# Reading a minibinder's interface through its mutants

The target is a DNA-packaging protein from Paenibacillus.

Target sequence: MPLEDEVLDLIKQRMGLQEPVLDGLIKSYMDEIRQRILNYTRQQVVPTGLKYTWMNMTLDLLKVREYNRPEVAALLGAEAVEVKIGDTSVKLGASPSFTADVIVTGYAADLRRYRRMGWQG

Starting minibinder: HKEEQIRLLKVALKQLLEMLIQQEHQVSFDFKFEIRNAKRNGEDSEEEVEELEQELKAFREGLKKPRKQVKALIEQVEKAEEELERHHHQ

Predicted structure:
Amino acid sequence: MPLEDEVLDLIKQRMGLQEPVLDGLIKSYMDEIRQRILNYTRQQVVPTGLKYTWMNMTLDLLKVREYNRPEVAALLGAEAVEVKIGDTSVKLGASPSFTADVIVTGYAADLRRYRRMGWQG
Amino acid sequence: HKEEQIRLLKVALKQLLEMLIQQEHQVSFDFKFEIRNAKRNGEDSEEEVEELEQELKAFREGLKKPRKQVKALIEQVEKAEEELERHHHQ
Repeated sequence: MPLEDEVLDLIKQRMGLQEPVLDGLIKSYMDEIRQRILNYTRQQVVPTGLKYTWMNMTLDLLKVREYNRPEVAALLGAEAVEVKIGDTSVKLGASPSFTADVIVTGYAADLRRYRRMGWQG
Repeated sequence: HKEEQIRLLKVALKQLLEMLIQQEHQVSFDFKFEIRNAKRNGEDSEEEVEELEQELKAFREGLKKPRKQVKALIEQVEKAEEELERHHHQ
């Protein structure tokens, strides 16, 4: 089973999802995290030892980007009693890459163990 | 409802800050344990210890700015939350 499919399944498990309705959104965030993992580690694919790191980084990103969704609010431990539409997302989106960059920094110790150092071809 | 959205954003940011704090503690503990083990192996371990100490220092320094930025966002959200609470009582 491809690692990406495993990470998607793990994320859905943590969110209590069985249907594919959010698969596209989750995969989009997984790709955003994947690019940062690859940039940091200088690998061509995400090492299998980073499976749970990839999952956790993506879940953290979902929490800060999609907190208004009931499925994510449940992850935050909050009751999703009412769903409201607002414009507060503007504050967090001051820098498109900010939250993903913060998340990469927090997991840097995990990522550094898989970093390929030395020459670049 | 703006109040609920702000509360959820606050919770999400606090969880992000807690992740940064937990990572610093766990990684610092692991580095210190590795450094102690390297010192006990003796001999030509001084270079290994120095490298580990520099890596720990770099990791801790790297977390300072992100932690400040997330704390500042939390303070901003808390001010917005207080403003909405006052409007709710009018």

All structures and binding effects described here are predicted by computation, and none has been measured.

## The binder's first helix and target Leu76

Can you tell whether L8M with G62Y improves or worsens binding? The pair is predicted to worsen it. In the binder's first helix, Met8 keeps leucine's contacts with target Tyr67, Ala73 and Leu76 and adds Ala78. In its second helix, Tyr62 rests on target Thr105, which glycine only grazes. However, binder Val11 and Ala12 lose target Leu76, which may outweigh the gains. The starting design remains the parent, the best so far, on which each mutant is built.

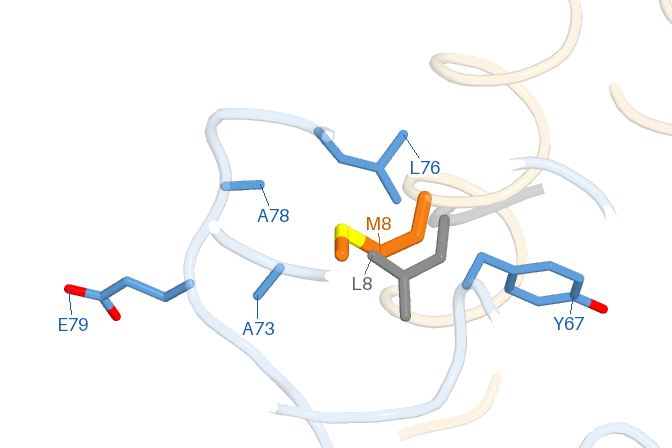
L8M beside target Tyr67, Ala73, Leu76, Ala78 and Glu79, with the old side chain gray, the new one orange and target residues blue. In every panel, a dashed line is a polar contact in that particular model; the text counts only contacts that most of the models share.

How do A12R and V70P alter recognition of the target? Predicted recognition worsens sharply, and the mutant has no reliable pose. Binder Ala12 sits against target Val64 and Leu76, a nonpolar spot that probably has little room for arginine. Binder Val70 only brushes the target, but proline there could kink the second helix. Either mutation might be responsible.

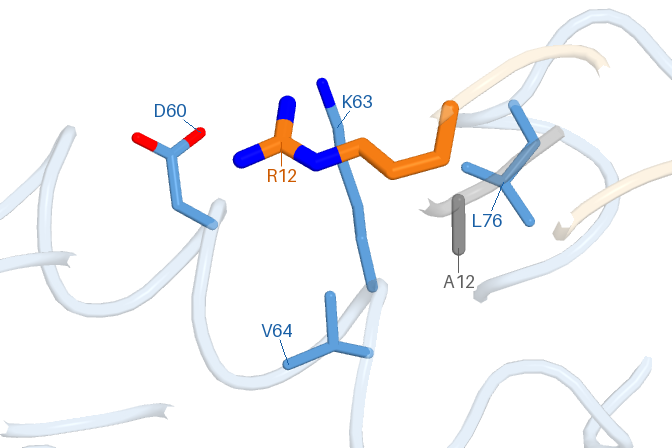
A12R laid onto the parent's pose, near target Asp60, Lys63, Val64 and Leu76.

Does Q15E favour binding or disfavour it? The model says it disfavours it. Binder Gln15 hydrogen-bonds to target Lys63 and to the backbone of Leu76, and also leans on Leu76. Glutamate forms a salt bridge with Lys63 but gives up Leu76, as does binder Val11. Unlike glutamine, a charged glutamate cannot donate a hydrogen bond, and the salt bridge apparently fails to make up the loss.

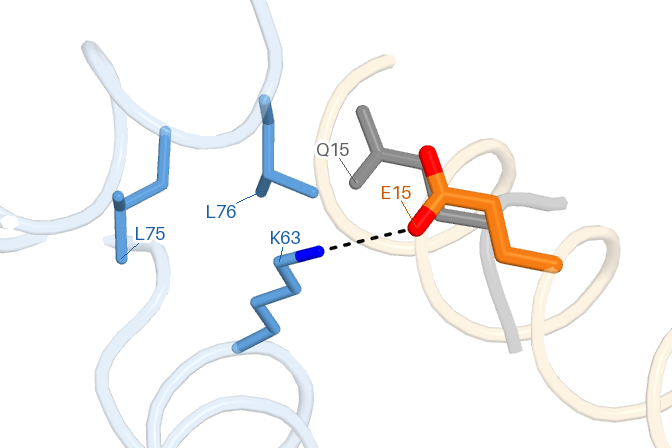
Q15E with target Lys63, Leu75 and Leu76.

## Along both binder helices

Does predicted binding rise after F31Q and Q69V? No, it falls. In the parent, first-helix Phe31 lies against target Arg112, and second-helix Gln69 against target Phe98. Glutamine offers less nonpolar surface than phenylalanine, while valine has a shorter reach than glutamine. The mutant cannot be placed with confidence, so these explanations are tentative.

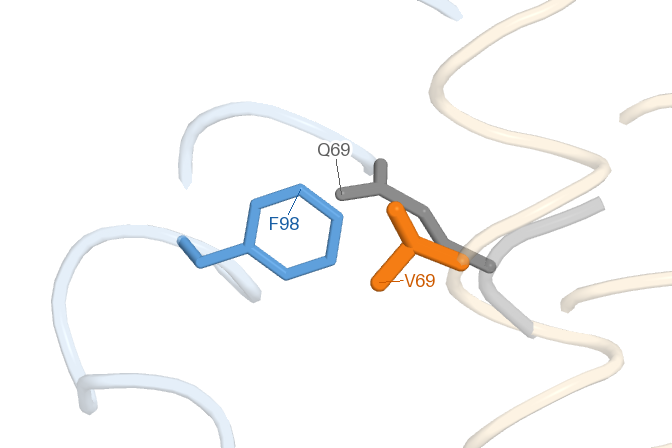
Q69V beside target Phe98.

Are Q23H and G62S deleterious to binding? Yes, they are predicted to be. Binder Gln23, in the first helix, rests on target Gly106, and Gly62 just reaches target Thr105. A rigid ring may follow the target's backbone less readily than flexible glutamine, but the mutant's pose is too uncertain to show this or to separate the mutations.

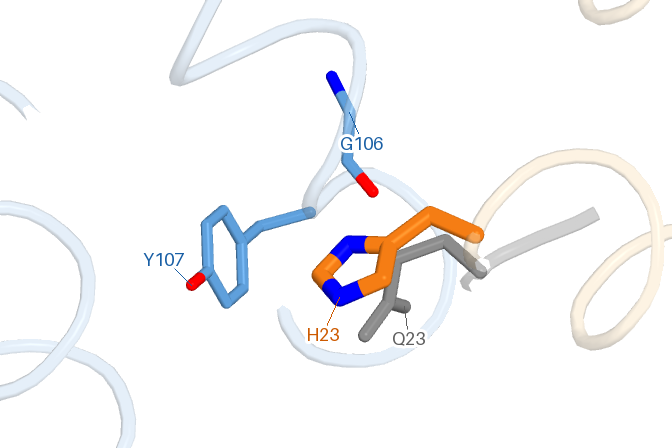
Q23H near target Gly106 and Tyr107.

Can you tell whether L16E with F31W improves or worsens binding? It worsens it greatly in the prediction, leaving no dependable pose. Binder Leu16, midway along the first helix, nestles against target Val64 and Val102, where burying a charge should be costly. That is the likelier cause, although the larger Trp31 may also fit poorly against target Arg112.

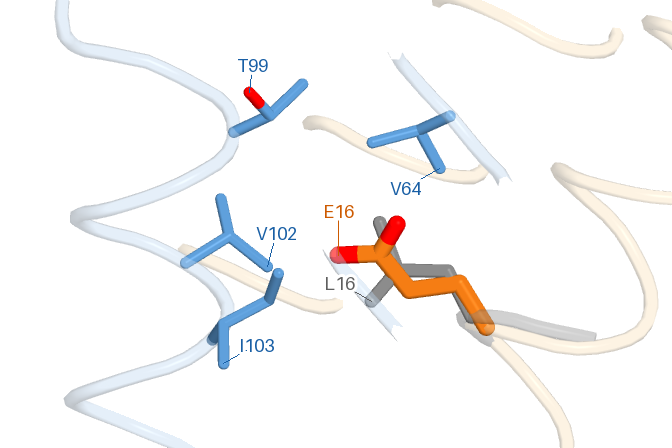
L16E laid onto the parent's pose, among target Val64, Thr99, Val102 and Ile103.

How do H1E and L20Y alter recognition? Modelled recognition becomes much worse, with no convincing placement. His1, at the binder's unstructured tip, only skims target Lys84 and Ile85, whereas first-helix Leu20 sits on target Val102. Crowding by tyrosine is plausible, though the new charge at the tip is not tested separately.

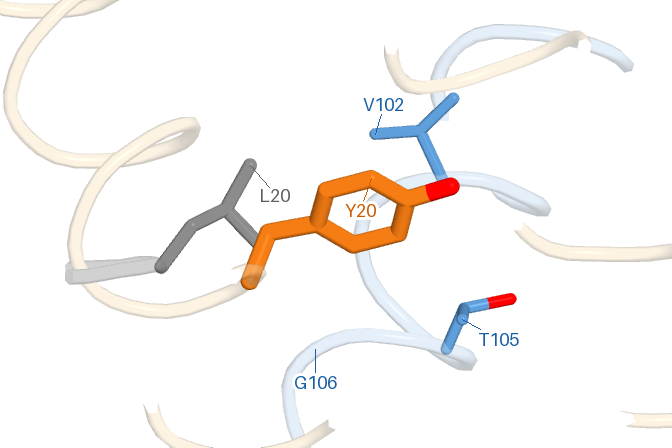
L20Y near target Val102, Thr105 and Gly106.

Do R7Y and L63H favour binding or disfavour it? They are expected to disfavour it. Binder Arg7, in the first helix, makes glancing contact with target Glu79, and second-helix Leu63 lies on target Thr105. The mutant may miss both a favourable charge and a nonpolar contact, but its pose is too doubtful to say.

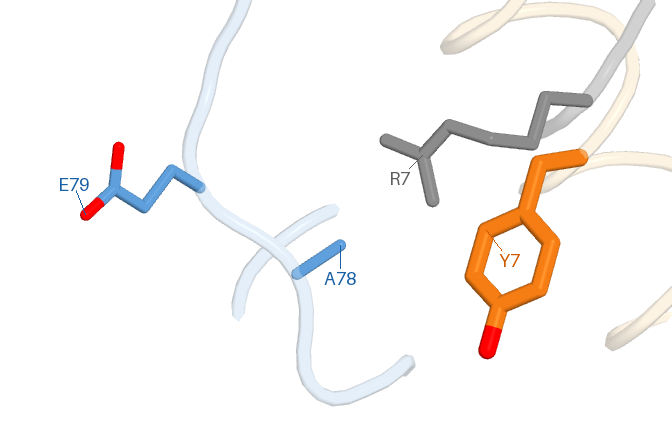
R7Y beside target Ala78 and Glu79.

Does predicted binding rise after Q15D? No, it falls, and no trustworthy pose emerges. Aspartate shares glutamate's charge and is shorter, so it probably cannot reproduce binder Gln15's links to target Lys63 and Leu76. Both acids, each tested alone, do worse than the neutral amide.

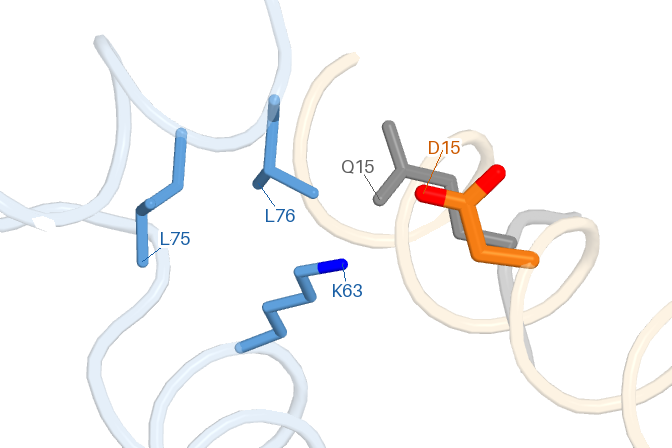
Q15D with target Lys63, Leu75 and Leu76.

## Facing target Val102 to Tyr107

Are P66A and H88E deleterious to binding? No, they are predicted to be advantageous, and this mutant becomes the parent. Binder Pro66 touches target Val102 and Thr105, while alanine keeps only Val102. Position 88, near the end of the binder's second helix, has no lasting target contact as either residue. The contacts do not explain the gain. Replacing proline may steady the helix, though Glu88 could also contribute.

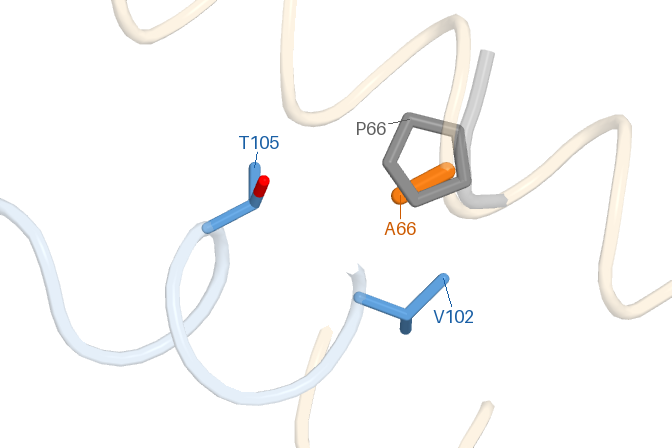
P66A beside target Val102 and Thr105.

Can you tell whether Q23Y with E51D improves or worsens binding? It worsens predicted binding. Binder Tyr23 retains target Gly106, adds Tyr107 and hydrogen-bonds to the backbone of Ile103. Second-helix position 51 makes no consistent contact before or after. But the binder shifts, with Leu8 leaving target Tyr67 and Ala73, and Val11 leaving target Leu76. Local gains may come at the price of fit farther along the helix.

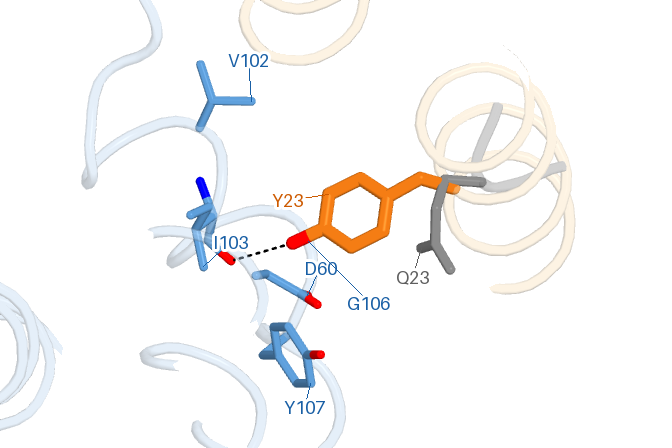
Q23Y with the old binder laid onto the new pose, near target Asp60, Val102, Ile103, Gly106 and Tyr107.

How does M19R alter recognition? Predicted recognition improves, and Arg19 is carried forward. Like methionine, this first-helix arginine lies along target Gly106 and Tyr107, but it also hydrogen-bonds to the Gly106 backbone. A long chain with a polar tip seems to suit the site, perhaps helped by acidic target Asp60 nearby. Binder Leu9, Leu16 and Leu20 gain target Val90, Ile103 and Thr105, respectively. Binder Gln15 loses its backbone hydrogen bond, so that bond appears dispensable here.

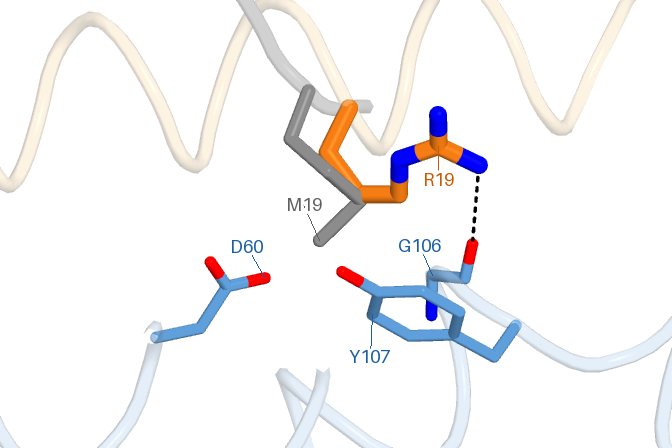
M19R with target Asp60, Gly106 and Tyr107.

## Toward the turn between the binder's helices

Does N37E favour binding or disfavour it? Neither, the prediction suggests, and the parent stays. Position 37 lies late in the binder's first helix, where neither asparagine nor glutamate holds a target contact, so the new charge presumably has little to act on.

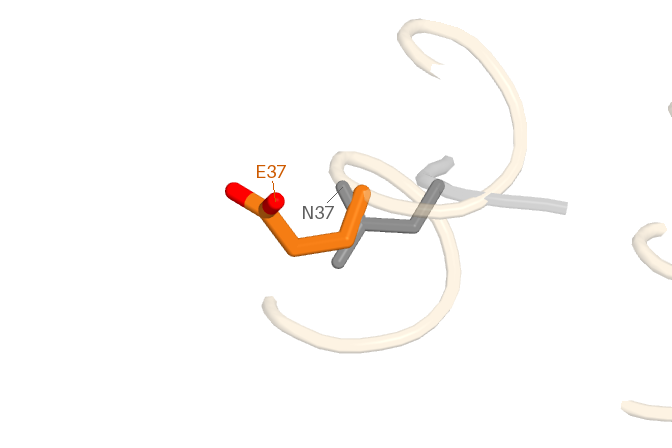
N37E, with no target residue close enough to be drawn.

Does predicted binding rise after Q26D and E55Q? No, it falls. First-helix Gln26 rests on target Ala109, which the shorter aspartate hardly reaches. Second-helix Glu55 forms salt bridges with target Arg112 and Arg115, while neutral glutamine merely brushes Arg112. Losing the charge pairing is a likely cost, although Asp26 may share the blame.

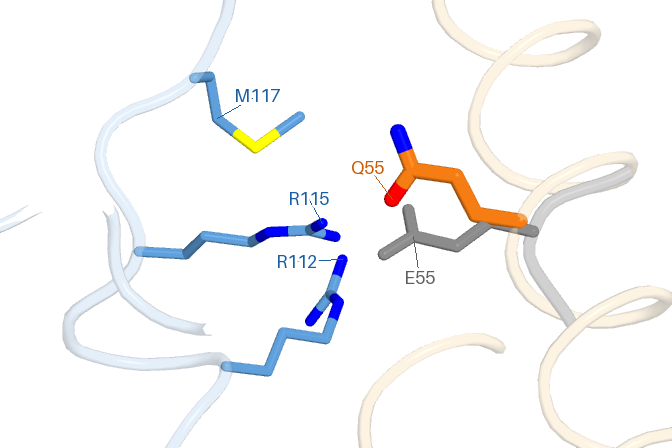
E55Q near target Arg112, Arg115 and Met117.

## Around target Thr105 and Tyr67

Are L20V and L63R deleterious to binding? Yes, the predicted loss is large. Binder Leu20 covers target Val102 and Thr105, which the shorter valine scarcely touches. Arg63 still meets target Thr105 but brings a charge where leucine had none. The pose moves: binder Arg19 gains a salt bridge with target Asp60, yet binder Gln5, Leu8 and Leu9 all lose contacts. Poorer packing in the middle may unseat the start of the helix.

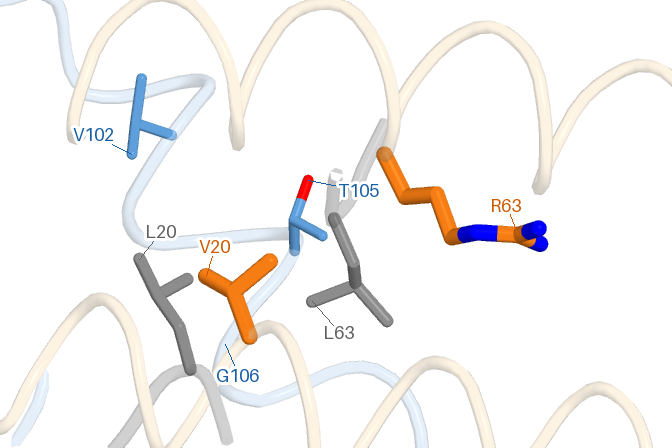
L20V and L63R around target Val102, Thr105 and Gly106.

Can you tell whether I6M with L20Q improves or worsens binding? Neither; the pair looks neutral in the model and is not kept. First-helix position 6 trades target Val90 for Leu92. Binder Gln20 replaces leucine's packing with a hydrogen bond to target Thr105, while binder Arg19 loses its bond to target Gly106. Gains and losses may cancel. Taken with the tyrosine and valine mutants, this suggests that size matters more than polarity at position 20, though each came with a second mutation.

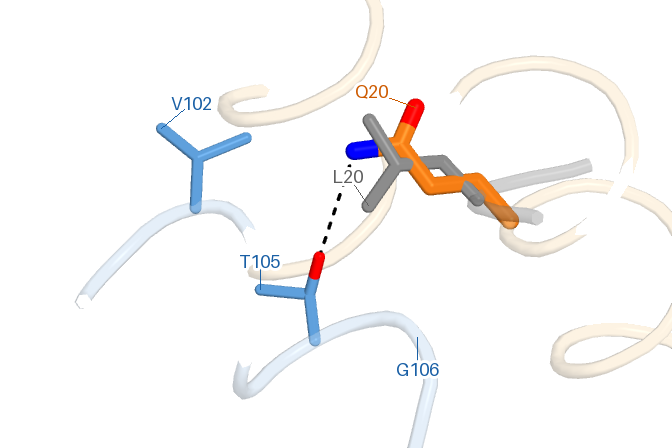
L20Q beside target Val102, Thr105 and Gly106.

How do Q5L and F31I alter recognition? Recognition is predicted to improve, and both are kept. Early in the first helix, Gln5 touches target Asn68 and Val83, whereas leucine settles among Tyr67, Ala73 and Val83, a largely nonpolar pocket that should suit it. Binder Ile31 preserves the contact with target Arg112. As the pose shifts, binder Leu8 moves from target Tyr67 and Ala73 toward Gly77, and binder Val27 and Glu48 gain target Ala108 and Trp119, respectively. Neither mutation can be credited alone.

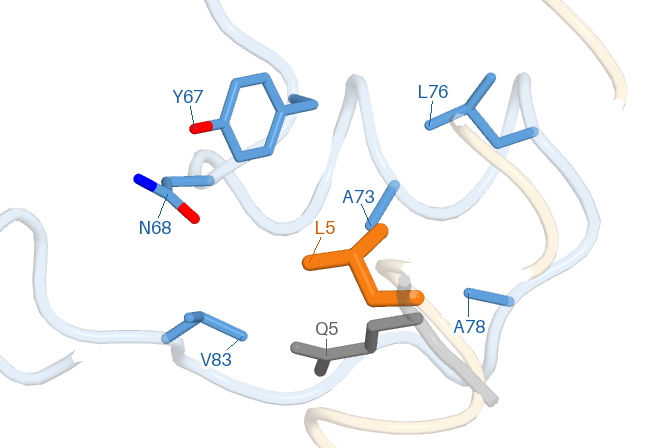
Q5L with the old binder laid onto the new pose, among target Tyr67, Asn68, Ala73, Leu76, Ala78 and Val83.

## What this target wants from a binder

This last mutant is the best overall. It carries Q5L, M19R, F31I, P66A and H88E, has a confidently modelled interface and is predicted to bind far better than the start.

Final sequence: HKEELIRLLKVALKQLLERLIQQEHQVSFDIKFEIRNAKRNGEDSEEEVEELEQELKAFREGLKKARKQVKALIEQVEKAEEELERHEHQ

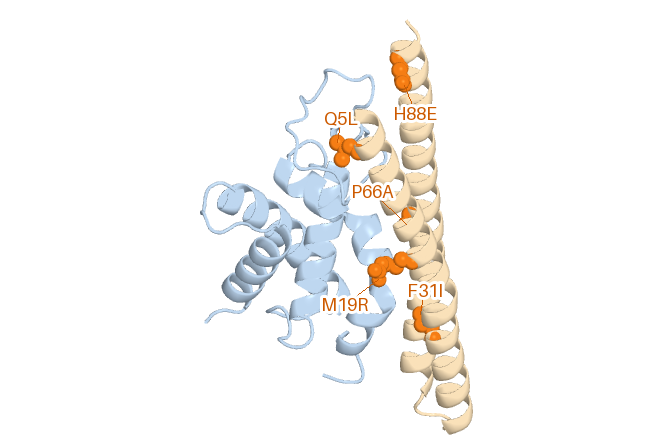
The final complex, with the target pale blue, the binder pale orange and side chains that differ from the start as orange spheres.

The predictions favour nonpolar side chains along the binder's first helix. Leu5, Leu8 and Leu9 cover the patch around target Tyr67 and Leu76, while Leu16 and Leu20 meet target Ile103 and Thr105. Glutamine may also serve at position 20. Long polar residues suit the stretch from target Gly106 to Ala109, where binder Arg19 lies along the surface and Gln23 hydrogen-bonds to the backbone. Arg19 is the only improvement tested alone, although its own hydrogen bond is absent from the final model.

On the binder's second helix, the models favour Leu63 and Ala66 near target Thr105, with Gln69 and Leu73 against target Phe98. The target's arginines call for acids: binder Glu34 pairs with Arg112, Glu55 with Arg112 and Arg115, and Glu51 with Arg42. Binder Ile31 adds nonpolar contact with target Arg112, as binder Leu52 does with target Trp119.

The predictions argue most directly against acids at binder position 15. Paired mutations also caution against charges at 12, 16 and 63, rings at 23, tyrosine or valine at 20, removing the charge at 55, and proline within the second helix. A new contact is most promising when the rest of the binder stays well seated.